# Side-chain recognition between a minibinder and CbpM

The target is the chaperone modulatory protein CbpM from Pseudomonas putida.

Target sequence: MSSTLIVQLDMRTLCQEADVTAECVIEIVEHGIVEPSGRTPEDWLFDDQAPLVTKRAVKLHQELELEWEGVALALELLQEVQQLRSENNMLKQRLGRFIQM

Starting binder sequence: NEKVRRARRLKRNLQQMLRKFQRQLGAIIERGGSREAEMETRGRVAVIQILVAAAQRRVERAEAEAN

Predicted complex (target, then binder):
């Protein structure tokens, strides 16, 4: 599979892959945790990352007893950590050129 | 300002959850509960403390933008 392939899942497929109800997905979208294209739940199309993000959101909601606003915040922090780790790795590669002597 | 009110509400909700888990932890310690339950509840407290701090930064950011 190449990076040019666009995978789009509808509501039914997302519910099946993440083992969640449509009501749960609606909550997750309403809080900006997952952002589909389309205007109504019947028309929503999700990317291939949506099942993973949905599973993480449900796990946080259940295990930490967080309201969806808190789940959204936790996931934003996780994204920031991953971004900072990526930036750190790029800096190490640039400095590695100068440090390896 | 609606953004400020939402951020403050999120912080309050997380603080309420923190107090809930802190009370649960205290009860576990007082009754001599299992080590597993104590460690799990301590973990929940630690995570919520981090989220409260993040929510506070969100409140500060929203207040600065409203000025």
């Amino acid at each position: 599979m190449s990076s040019t392939l666009i995978v789009q899942l509808d509501m039914r497929t997302l519910c099946q892959e993440a083992d969640v109800t449509a009501e749960c997905v609606i909550e997750i979208v309403e809080h900006g945790i997952v952002e589909p294209s389309g205007r109504t739940p019947e028309d929503w199309l999700f990317d291939d990352q949506a099942p993973l993000v949905t599973k993480r959101a449900v796990k946080l909601h259940q295990e930490l007893e967080l309201e969806w606003e808190g789940v959204a915040l936790a996931l934003e922090l996780l994204q920031e950590v991953q971004q900072l780790r990526s930036e750190n790795n790029m800096l190490k590669q640039r400095l590695g050129r100068f440090i390896q002597m | 300002n609606e953004k400020v009110r939402r951020a403050r509400r999120l912080k309050r909700n997380l603080q309420q959850m923190l107090r809930k888990f802190q009370r649960q932890l205290g009860a576990i310690i007082e009754r001599g509960g299992s080590r597993e339950a104590e460690m799990e509840t301590r973990g929940r407290v630690a995570v919520i403390q981090i989220l409260v701090a993040a929510a506070q930064r969100r409140v500060e950011r929203a207040e600065a933008e409203a000025n």

All structures and binding effects described here come from computation rather than measurement.

Step 1. Arg44→Lys/Ile50→Leu, both in the binder's second helix, is computed to be unfavorable relative to the parent, meaning the best design so far (here, the starting sequence). In the parent, Arg44 hydrogen-bonds to the backbone of target Glu63 and rests against Leu64, while binder Ile50 only grazes target Leu77. The variant cannot be placed reliably on the target, so contacts do not explain the loss. Neither edit is kept.

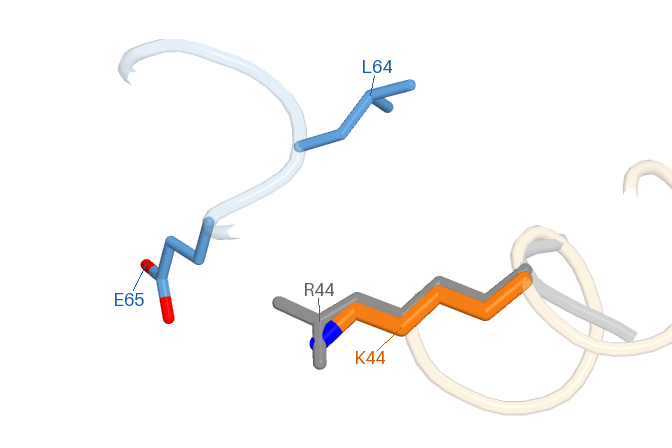
Arg44→Lys near target Leu64 and Glu65, with the old binder laid onto the new pose, the old side chain gray, the new one orange and target residues blue. Dashes in these pictures mark polar contacts in a single prediction; a bond that most other predictions lack is treated as absent in the text.

Step 2. Alone, Arg44→Lys is predicted to be neutral. Lysine still lies against target Leu64 but gives up the hydrogen bond to the Glu63 backbone. A long, positively charged side chain apparently suffices, which suggests that the preceding loss arises from Ile50→Leu or from the combination. The parent stays as it is.

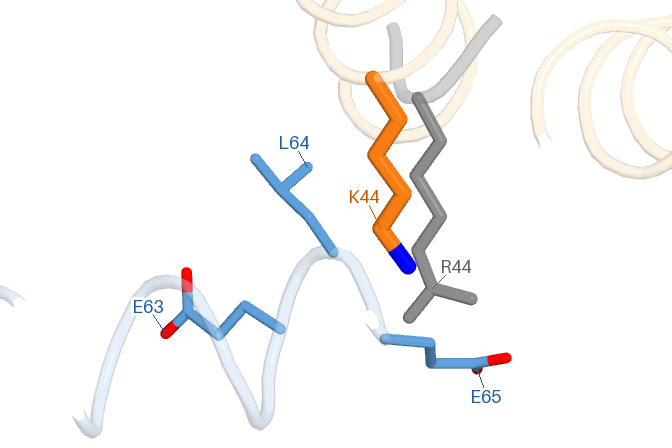
Arg44→Lys beside target Glu63, Leu64 and Glu65.

Step 3. The second-helix pair Leu51→Tyr/Arg58→Asn is predicted to diminish binding greatly. Leu51 normally nestles among target Leu66, Leu73 and Ala74, and binder Arg58 leans on target Leu73 while forming a salt bridge with Glu76. No dependable bound structure emerges for the variant. Tyrosine may crowd the nonpolar patch and asparagine lacks the charge for a salt bridge, but their effects cannot be separated. Both are discarded.

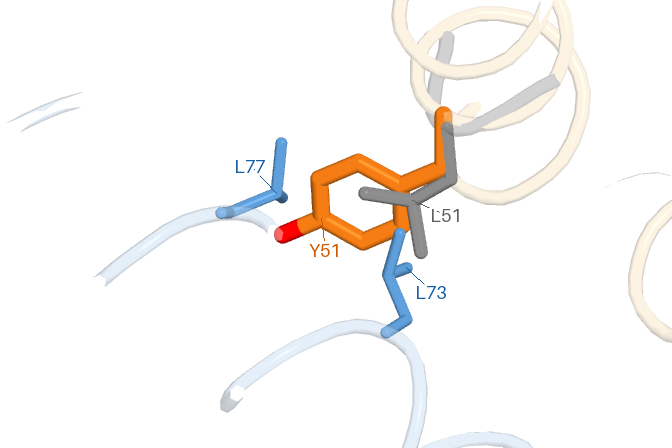
Leu51→Tyr with target Leu73 and Leu77, the old binder superimposed on the new pose.

Step 4. In the first helix, Leu14→Tyr is predicted to be deleterious. The leucine makes only glancing contact with target Leu66 and Leu73, yet its replacement leaves the binding mode uncertain. There may be too little room for a rigid ring with a polar tip at the edge of this hydrophobic patch. Leu14 stays.

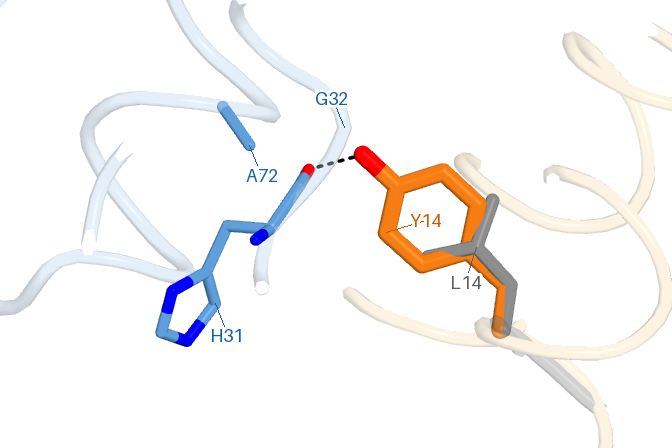
Leu14→Tyr with target His31, Gly32 and Ala72, the old binder overlaid on the new pose.

Step 5. Met17→Leu, in the first helix, is predicted to boost binding greatly. Both side chains lie against target Glu65, so no new partner accounts for the gain. Leucine is less flexible than methionine and may lose less freedom on settling against the glutamate's methylene groups. This variant becomes the parent.

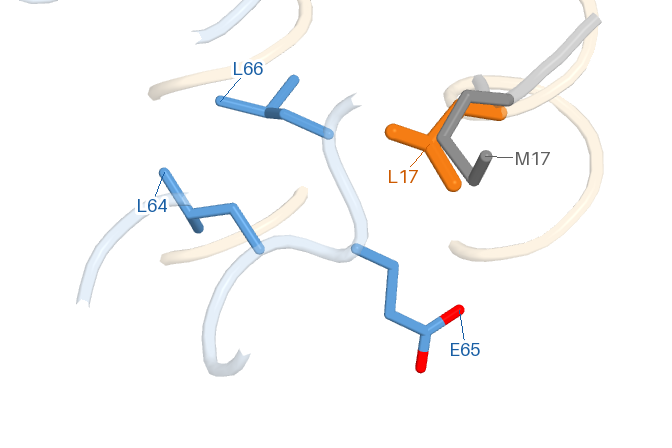
Met17→Leu beside target Leu64, Glu65 and Leu66.

Step 6. With an edit in each helix, Leu10→Gln/Ala55→Glu is computed to be highly unfavorable. In the parent, Leu10 rests on target Glu69 and binder Ala55 brushes target Leu73; the variant has no well-defined placement. Glutamine makes a nonpolar contact residue polar, and glutamate brings negative charge toward a leucine on an already acidic surface. Either could be responsible, and neither is retained.

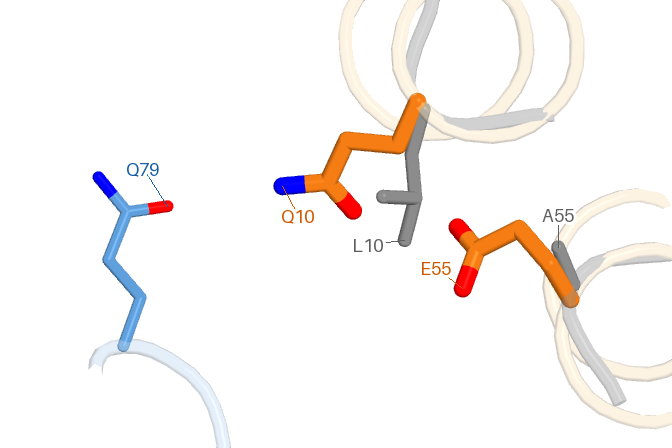
Leu10→Gln/Ala55→Glu with target Gln79, the old binder laid onto the new pose.

Step 7. Arg44→Tyr is predicted to be damaging. Tyrosine maintains contact with target Leu64 but loses the hydrogen bond to the Glu63 backbone, while binder Arg58 picks up contact with target Leu73. Since lysine loses the same bond without penalty in step 2, the likelier cause is the missing positive charge or the ring's bulk. The parent is unchanged.

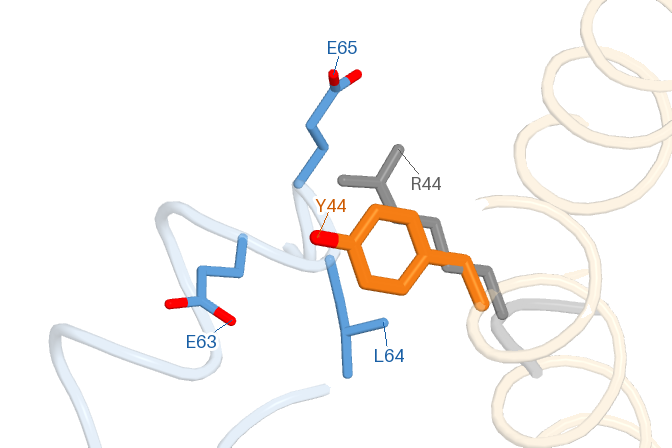
Arg44→Tyr beside target Glu63, Leu64 and Glu65.

Step 8. The first-helix edit Phe21→His is predicted to diminish binding. Phenylalanine covers target Leu64 and Glu65, whereas the smaller, more polar histidine scarcely reaches them. Binder Arg44 also loses its hydrogen bond to the backbone of target Glu63, suggesting that the phenyl ring helps seat its neighbors. Phe21 is retained.

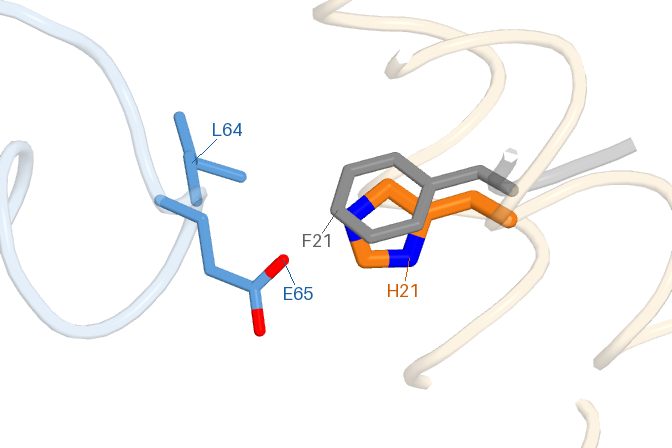
Phe21→His beside target Leu64 and Glu65.

Step 9. Leu17→Asp is predicted to be strongly deleterious. Leucine sits against target Glu65, and with aspartate in its place the complex cannot be modelled with confidence. A short, negatively charged side chain probably both sacrifices packing and repels the glutamate. The edit is dropped.

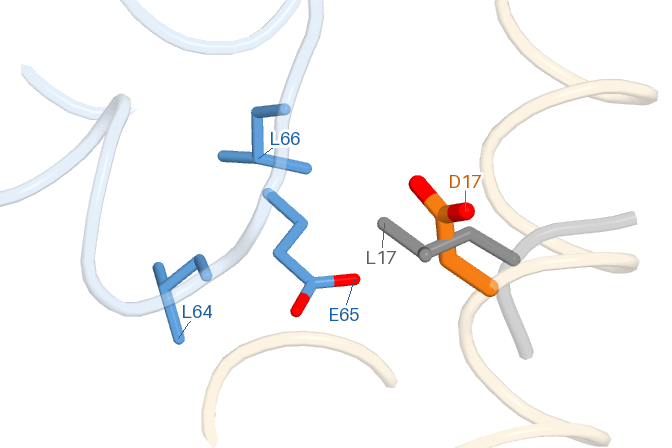
Leu17→Asp with target Leu64, Glu65 and Leu66.

Step 10. Together, Asn13→Tyr/Arg58→Gly are computed to be very unfavorable. The parent's Asn13, in the first helix, hydrogen-bonds to target Glu67, and its Arg58 pairs with target Glu76. The variant's contacts are too uncertain to read. Glycine cannot form the salt bridge and tends to destabilize helices, while tyrosine may fit poorly in asparagine's place. Neither effect is isolated, and the parent stands.

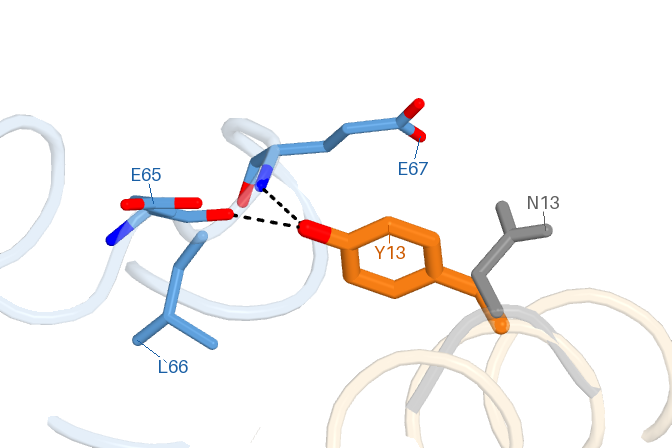
Asn13→Tyr with target Glu65, Leu66 and Glu67.

Step 11. Lys20→His, in the first helix, is predicted to be damaging. The salt bridge from lysine to target Glu65 gives way to a marginal contact, as expected for a shorter and mostly uncharged side chain. A new salt bridge between binder Arg9 and target Glu69 apparently fails to compensate. Lys20 stays.

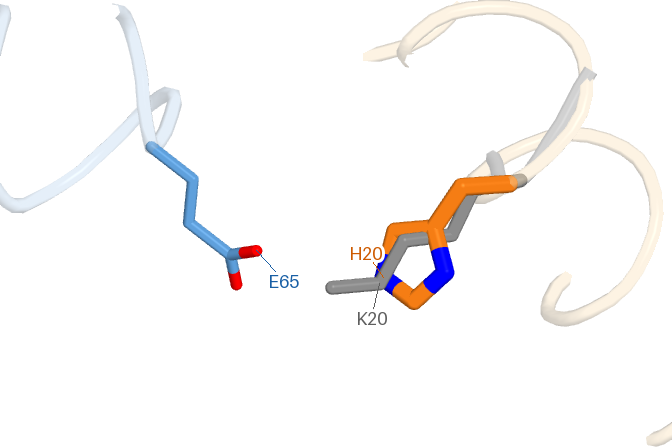
Lys20→His beside target Glu65.

Step 12. Leu51→Trp is predicted to diminish binding sharply. Leucine fits against target Leu66, Leu73 and Ala74; tryptophan touches Leu66, Gly70 and Leu73, with the binder in a different pose. The large indole seems to force a rearrangement, so hydrophobicity alone is probably insufficient here. The edit is not kept.

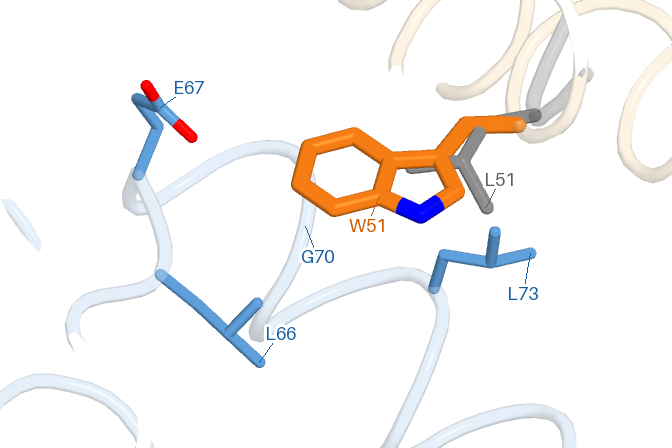
Leu51→Trp with target Leu66, Glu67, Gly70 and Leu73, the old binder superimposed on the new pose.

Step 13. Phe21→Ser/Leu51→Asn is predicted to be severely damaging. In the parent, the phenylalanine engages target Leu64 and Glu65, and the leucine engages Leu66, Leu73 and Ala74. The variant finds no convincing binding mode. Small polar residues presumably strip hydrophobic contact from both helices, although each edit's share is unknown. Both are discarded.

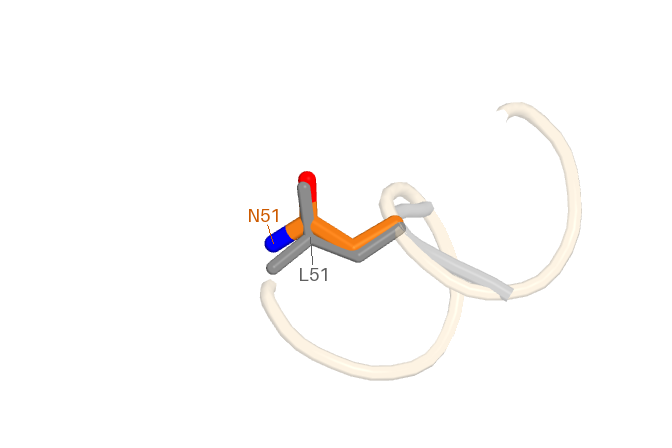
Leu51→Asn with the old binder laid onto the new pose and no target residue near enough to be drawn.

Step 14. Gln24→Arg/Arg44→Lys is predicted to be beneficial. Gln24, in the first helix, has no consistent partner, but arginine reaches target Glu65 to form a salt bridge. Binder Lys44 preserves both the contact with target Leu64 and, this time, the hydrogen bond to the Glu63 backbone. Given the neutral step 2, the new salt bridge is a plausible source of the gain, though Gln24→Arg is not tested alone. Both edits enter the parent.

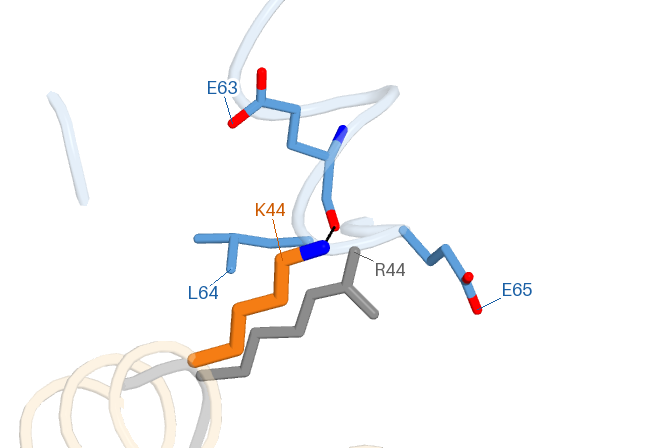
Arg44→Lys alongside target Glu63, Leu64 and Glu65.

Step 15. Asn13→His is predicted to be tolerated, with essentially no change. Histidine takes over the hydrogen bond to target Glu67, consistent with either side chain serving as a donor. Binder Arg6 gains a salt bridge with target Glu69, but no net benefit follows. The parent keeps Asn13.

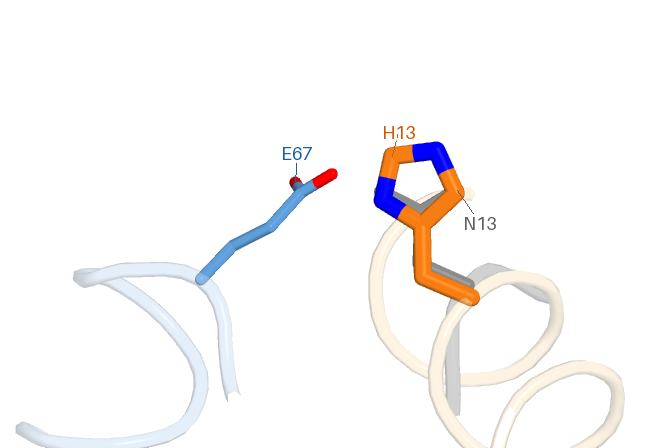
Asn13→His beside target Glu67.

Step 16. The first-helix pair Arg9→Gly/Leu17→Arg is predicted to be neutral. Glycine gives up a faint contact with target Glu69, while the new arginine lies along target Glu65 and hydrogen-bonds to its backbone. Binder Val47 and Ile48 gain contact with target Leu64, and binder Asn13 loses its bond to target Glu67. These changes may cancel. Unlike aspartate, arginine offers a long aliphatic stem and a complementary charge, which could explain its acceptance. Neither edit is carried forward.

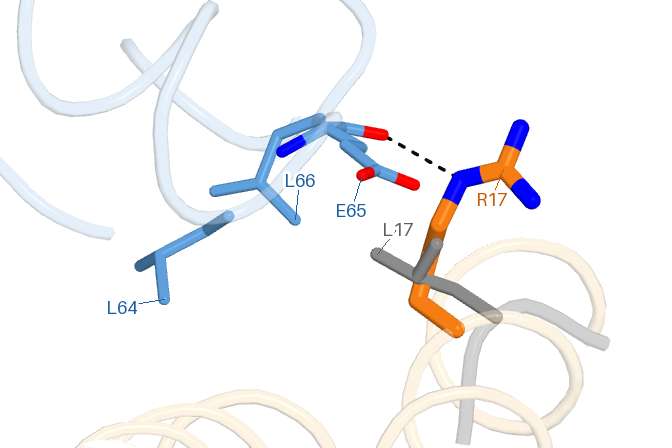
Leu17→Arg beside target Leu64, Glu65 and Leu66.

Step 17. In the second helix, Val47→Phe is predicted to be slightly advantageous. Valine only skims target Leu64, whereas phenylalanine extends across Leu64, Ala74 and Leu78. The ring appears to cover nonpolar surface beyond valine's reach, although the return is small. The edit is kept.

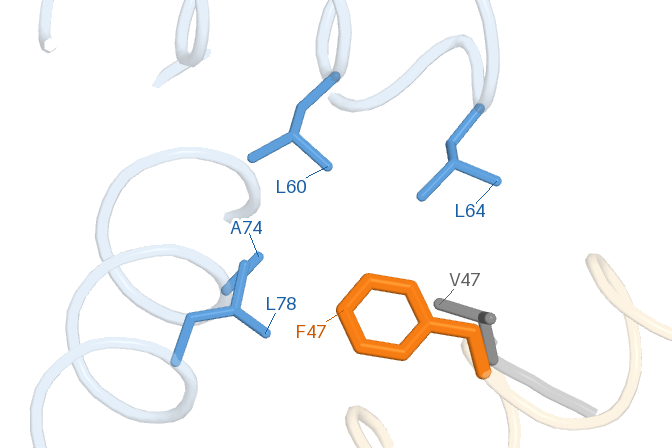
Val47→Phe among target Leu60, Leu64, Ala74 and Leu78.

The best design overall carries Met17→Leu/Gln24→Arg/Arg44→Lys/Val47→Phe. It is computed to be far more favorable than the starting binder, and its interface is modelled with confidence.

Final binder sequence: NEKVRRARRLKRNLQQLLRKFQRRLGAIIERGGSREAEMETRGKVAFIQILVAAAQRRVERAEAEAN

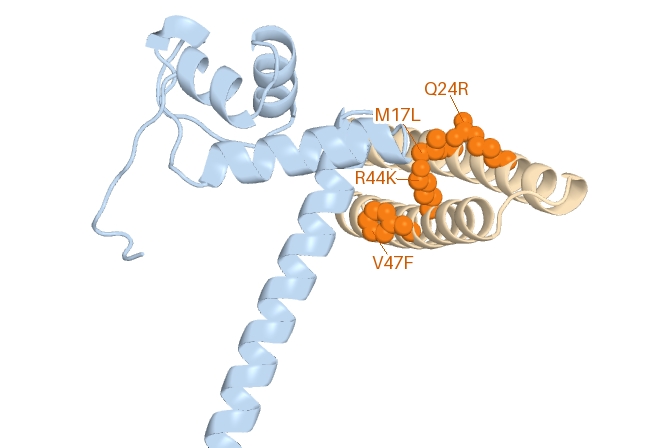
The whole final complex, with the target pale blue, the binder pale orange and side chains that differ from the start shown as orange spheres.

Against CbpM, the predictions favor closely fitted hydrophobic side chains bordered by positive charge. The binder's first helix follows the target's acidic stretch from Glu65 to Glu69. Binder position 17 favors leucine over methionine, with arginine tolerated in one paired edit, and position 21 favors phenylalanine over histidine. Binder Lys20 and Arg24 supply long, cationic partners for target Glu65. Position 13 of the binder accepts asparagine or histidine as a donor to target Glu67, and binder Leu10 rests on target Glu69.

The second helix covers the target's leucine-rich surface. Here the predictions favor a medium-sized aliphatic residue at binder position 51, a phenyl ring by a small margin at 47, and lysine or arginine at 44. Binder Ala54 lies against target Leu73 and Leu77, and binder Arg58 pairs with target Glu76, though neither contribution is tested separately.

The predictions disfavor an acidic residue at binder position 17, histidine at 20, tyrosine at 14 or 44, tryptophan at 51, and small polar residues at 21 and 51 together. Added bulk appears useful only where uncovered nonpolar surface leaves room for it.